Minibinder variants against bacterial filamentous hemagglutinin

The target was bacterial filamentous hemagglutinin, represented by this sequence: MIAGSAALEGGSNVLENANFAQKTFSNTFSPEGIKKYSELAGQPIKTIDDLAAALKSGKVSPSNLPVEYIVRDGNTLILNTRTSQALIQAGIPRSQWSTINQTGNEFFEDLLTGQLSRNGLTSAGTPTVRPSGVQNNAN

The starting minibinder was: SKEEVRRKLRDMALSEEQMALTAFYRVKRRAPPGMSKEEFRRRVREKIERDVGELVGPEGIERMLRVVEEAMR

Every structure and binding outcome here rests on computation rather than experiment.

The first trial was Met12Ser, in the binder's first helix, where methionine lay against target Leu79, Asn80 and Phe108. Per the model, binding moved downward relative to the start, which remained the running best. The variant could not be placed reliably on the target. Serine was probably too short and polar to cover this largely hydrophobic patch.

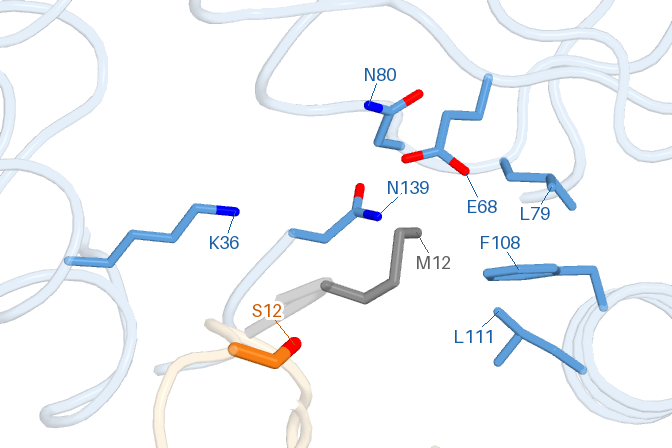
Met12Ser overlaid on the earlier pose near target Leu79, Asn80 and Phe108, with the old side chain gray, the new one orange and target residues blue. Here and below, any dashes link polar atoms that lie close in one sampled model; some don't hold up in repeat predictions, and the text doesn't count them.

Lys8Tyr, in the same helix, replaced a lysine that rested on target Phe107. The computed outcome was negative for binding, and the swap was dropped. No dependable binding geometry emerged, but a rigid ring may have fitted poorly where lysine's flexible chain could lie along the phenylalanine.

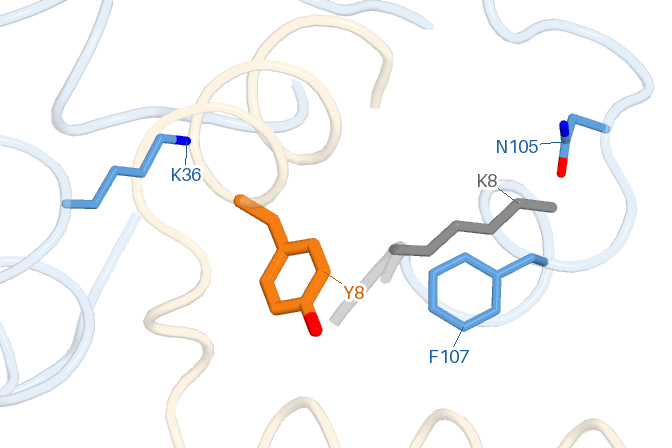
Lys8Tyr overlaid on the earlier pose, near target Lys36, Asn105 and Phe107.

Arg26Leu changed a second-helix arginine that touched target Phe107 and Asp110. The predicted verdict was impairment, so the start stayed in place. The variant's placement was uncertain. A branched hydrocarbon may have been an awkward neighbor for the charged aspartate.

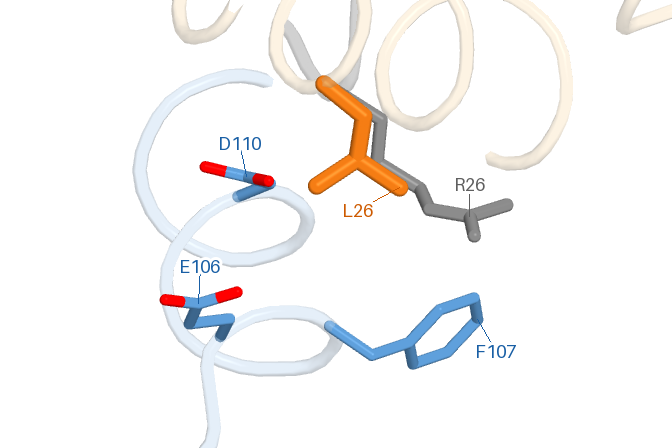
Arg26Leu overlaid on the earlier pose, near target Glu106, Phe107 and Asp110.

Tyr25Phe removed the hydroxyl from a second-helix residue that lay over target Asp110, Thr113 and Gly114 and hydrogen-bonded to Ser117. The variant was predicted to bind more avidly and became the running best. The ring kept its packing without the hydrogen bond, and binder Gln18 gained contact with target Gln115. Covering the helix surface left open by glycine apparently mattered more than the hydroxyl, which can be costly to take out of water.

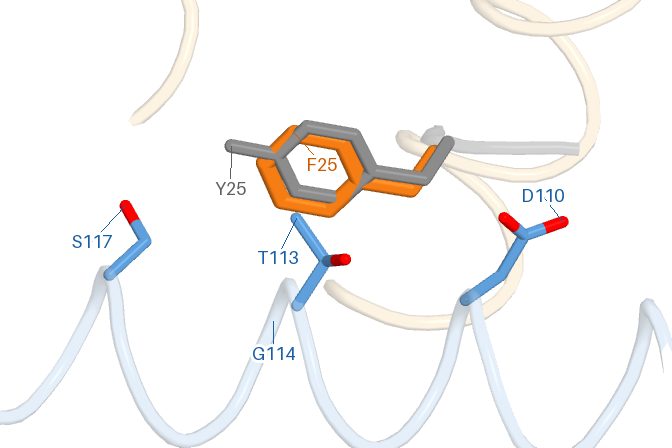
Tyr25Phe beside target Asp110, Thr113, Gly114 and Ser117.

Glu17Trp, early in the second helix, replaced a glutamate that leaned on target Arg118 and formed a salt bridge with it. Modelled binding moved sharply downward, and glutamate stayed. The model found no convincing arrangement for the pair. Losing the charge pairing was a likely cause, although the indole's bulk may have contributed.

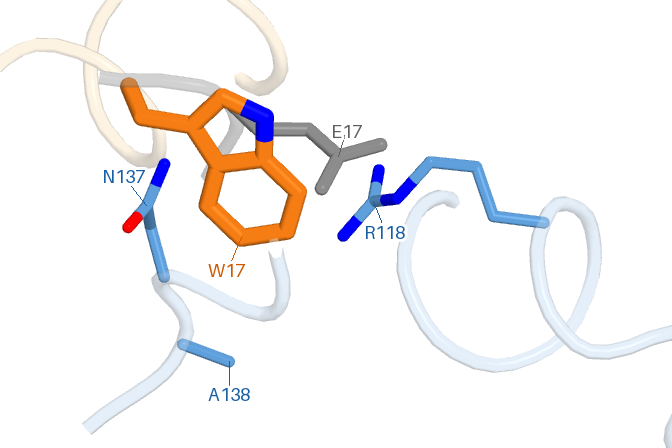
Glu17Trp beside target Arg118, Asn137 and Ala138.

Met35Leu altered a binder loop residue with no consistent target contact. The computed outcome was flat for binding, and the swap was not kept. Leucine made no lasting contact either, which probably explained the indifference.

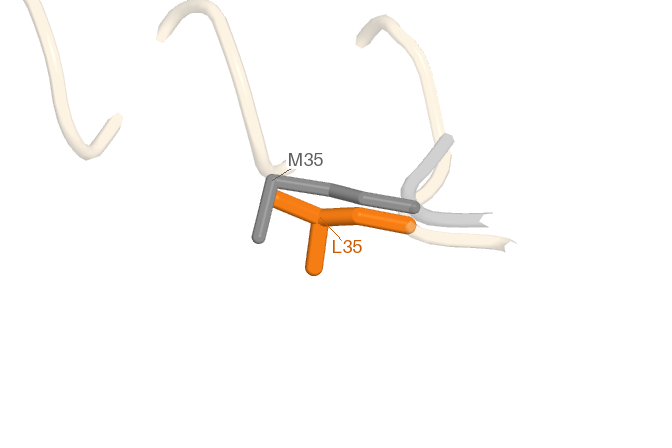
Met35Leu, with no target residue near enough to show.

Arg26Ala shortened the binder arginine that lay against target Phe107 and Asp110. The predicted verdict was improvement, and the swap joined Tyr25Phe in the running best. Alanine only grazed target Asp110, while binder Thr22 gained contact with that aspartate and binder Leu55 lost its contact with target Glu32. Since leucine had fared worse here, albeit before Tyr25Phe, small size seemed a better explanation than removal of the charge.

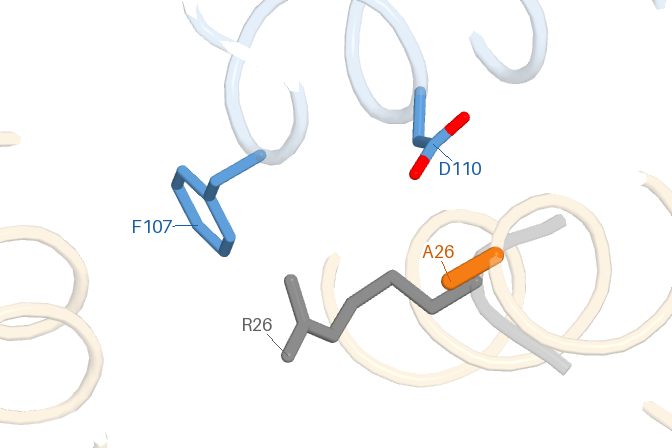
Arg26Ala beside target Phe107 and Asp110.

Met12Ser was then tried on this new background, again removing the methionine that had covered target Leu79, Asn80 and Phe108. The variant was predicted to bind far less avidly than the running best and was set aside. Its position on the target was again unresolved, consistent with a need for a long nonpolar side chain here.

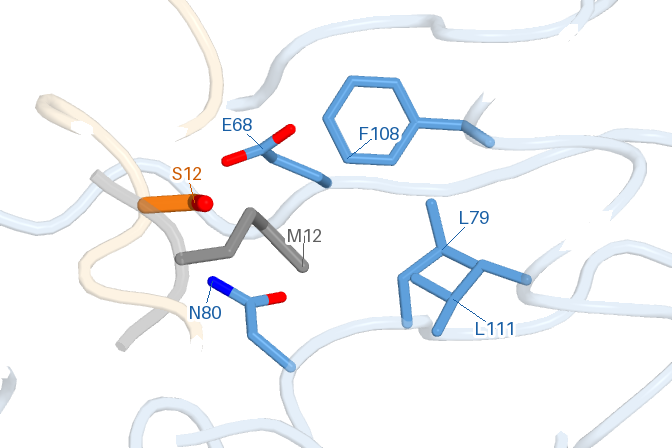
Met12Ser beside target Glu68, Leu79, Asn80, Phe108 and Leu111.

Leu14Phe enlarged a residue in the loop between the binder's first two helices, where leucine met target Phe107 and Leu111. Per the model, binding fell steeply, so leucine was retained. No trustworthy complex resulted. Both side chains are hydrophobic, so the ring's size or flat shape was the likely problem.

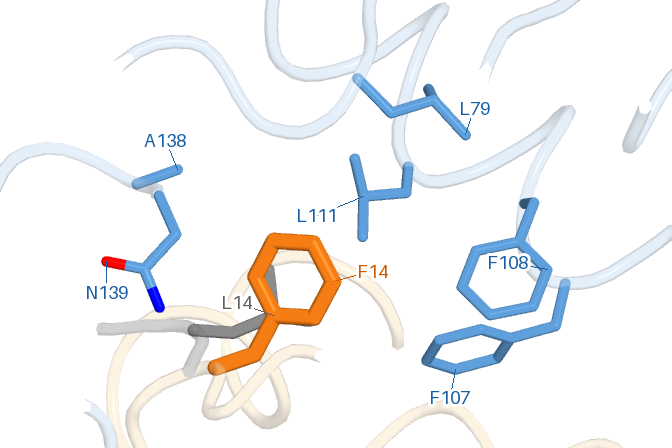
Leu14Phe beside target Leu79, Phe107, Phe108 and Leu111.

Lys8Tyr returned, with the binder lysine now lying against both target Phe107 and Phe108. The computed outcome was strongly negative for binding, and lysine stayed. Once more the binder had no well-defined placement. Both trials suggested that these aromatic residues suited a slender chain better than another ring at this position.

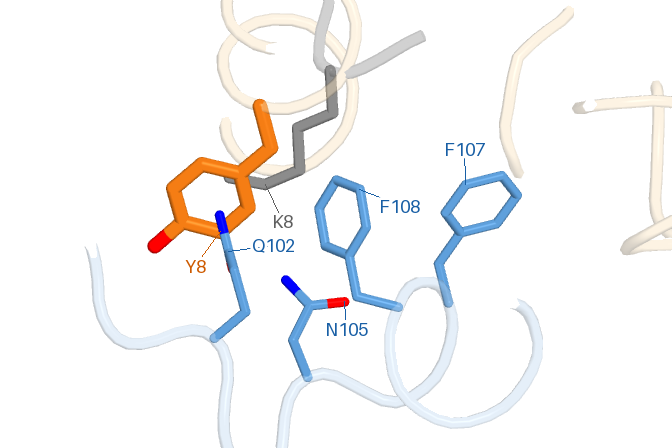
Lys8Tyr beside target Gln102, Asn105, Phe107 and Phe108.

Gln18Arg added a positive charge to the second helix, where glutamine had brushed target Leu111 and Gln115. The predicted verdict was impairment, leaving the running best unchanged. Arginine settled against target Leu111 but came close to Arg118, and the binder shifted. Binder Glu17 lost its packing and salt bridge with target Arg118, binder Val5 left target Phe107, and binder Asp11 approached the like-charged target Glu68. Repulsion and these losses probably outweighed new contacts, which included a salt bridge from binder Lys47 to target Asp110.

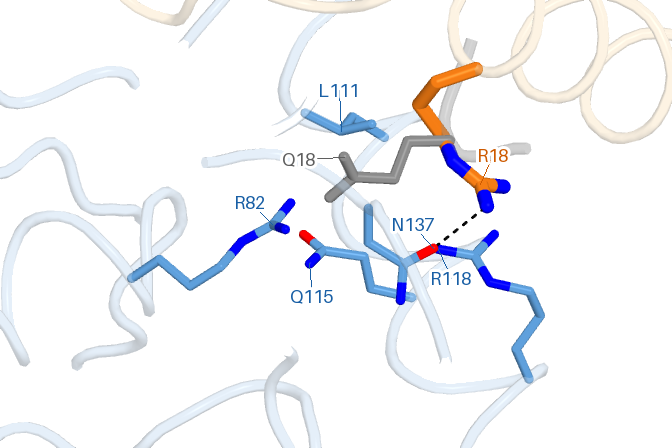
Gln18Arg beside target Leu111, Gln115 and Arg118.

Thr22Ala trimmed a second-helix threonine nestled among target Phe107, Asp110 and Leu111. The variant was expected to bind far less avidly than the running best and was discarded. Its contacts could not be read with confidence, but alanine probably left a gap in the middle of the interface.

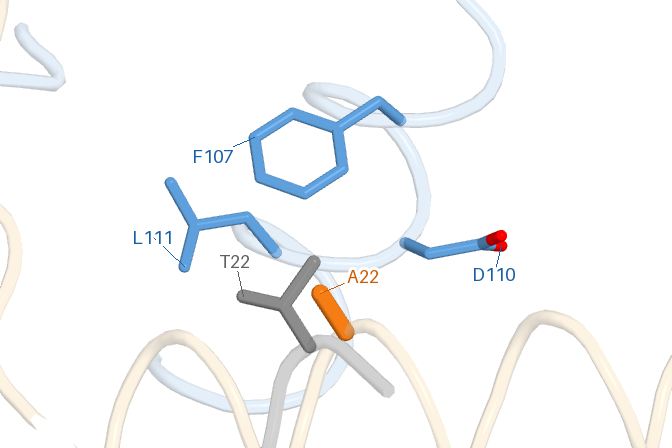
Thr22Ala beside target Phe107, Asp110 and Leu111.

Arg30His, late in the second helix, replaced an arginine that formed a salt bridge with target Glu106. Modelled binding moved upward, and the swap was carried forward. Histidine hydrogen-bonded to the same glutamate, while binder Arg29 lost its own salt bridge to it. A compact polar partner may have cost less to hold in place, though the contacts alone did not explain the gain.

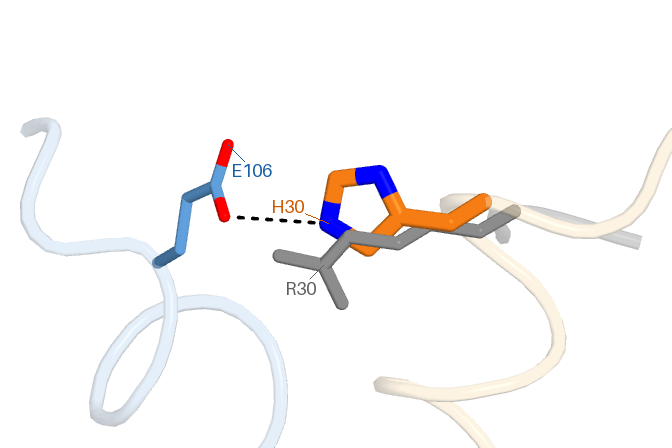
Arg30His beside target Glu106.

Leu9Ala and Val52Tyr were made together. The first-helix leucine had rested on target Phe107, while the third-helix valine had no persistent target contact. The computed outcome was positive for binding, and both entered the running best. Each new residue touched target Phe107 only lightly. Binder Met12 gained a backbone hydrogen bond with target Asn139, and binder Leu14 and Gln18 gained packing against target Phe107 and Leu111, respectively. The pair may have helped neighboring residues seat better, but neither swap could be credited alone.

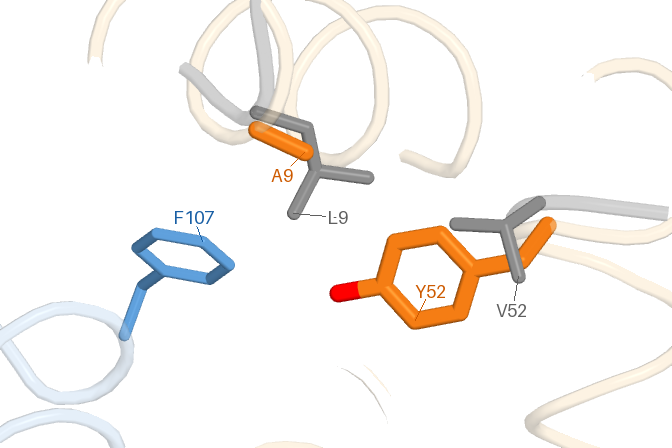
Leu9Ala and Val52Tyr beside target Phe107.

Gln18Val replaced the binder glutamine that now lay against target Leu111 and Ala138. The predicted verdict was impairment, and glutamine was kept. Valine made only glancing contact with target Leu111, Gln115, Arg118 and Ala138, and the backbone hydrogen bond between binder Met12 and target Asn139 disappeared. Together with the arginine result, this suggested a need for reach without positive charge.

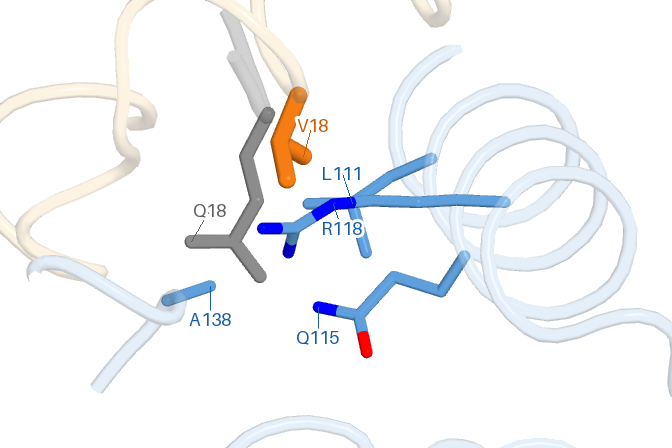
Gln18Val beside target Leu111, Gln115, Arg118 and Ala138.

Asp11Ser changed a first-helix residue that made a backbone hydrogen bond with target Lys36. The variant was predicted to bind about as well as the running best and was not adopted. Serine kept the bond, presumably because it did not depend on the binder side chain.

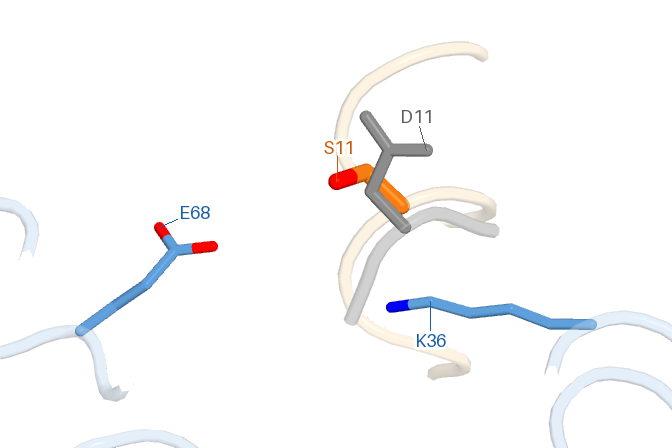
Asp11Ser beside target Lys36 and Glu68.

The best design overall carried Leu9Ala, Tyr25Phe, Arg26Ala, Arg30His and Val52Tyr. It had a confidently modelled interface and was predicted to bind far better than the start. Its sequence was: SKEEVRRKARDMALSEEQMALTAFFAVKRHAPPGMSKEEFRRRVREKIERDYGELVGPEGIERMLRVVEEAMR

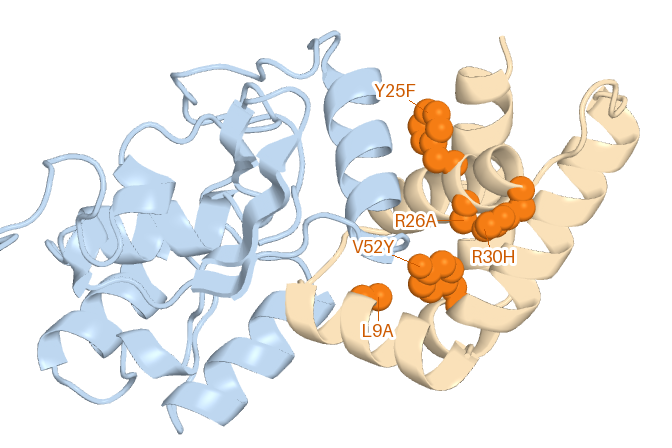
The final complex, with the target pale blue, the binder pale orange and side chains that differ from the start as orange spheres.

The predictions favored a binder that closely covered target Phe107, Phe108 and Leu111. On the binder, that meant a flexible Lys8, a long nonpolar Met12, an aliphatic Leu14, an uncharged Gln18 with enough reach, and a Thr22 to fill the center. Along the target helix, they favored an acidic binder Glu17 opposite target Arg118, a plain ring at binder position 25 over target Gly114, a small residue at binder position 26, and binder His30 opposite target Glu106. Binder Leu21 and Arg29 also made contacts but were never varied, and Ala9 and Tyr52 were supported only as a pair.

The swaps tried at binder positions 11 and 35 made little predicted difference. The predictions argued against aromatic bulk at positions 8, 14 and 17, shorter side chains at 12, 18 and 22, leucine at 26, and a positive charge next to target Arg118.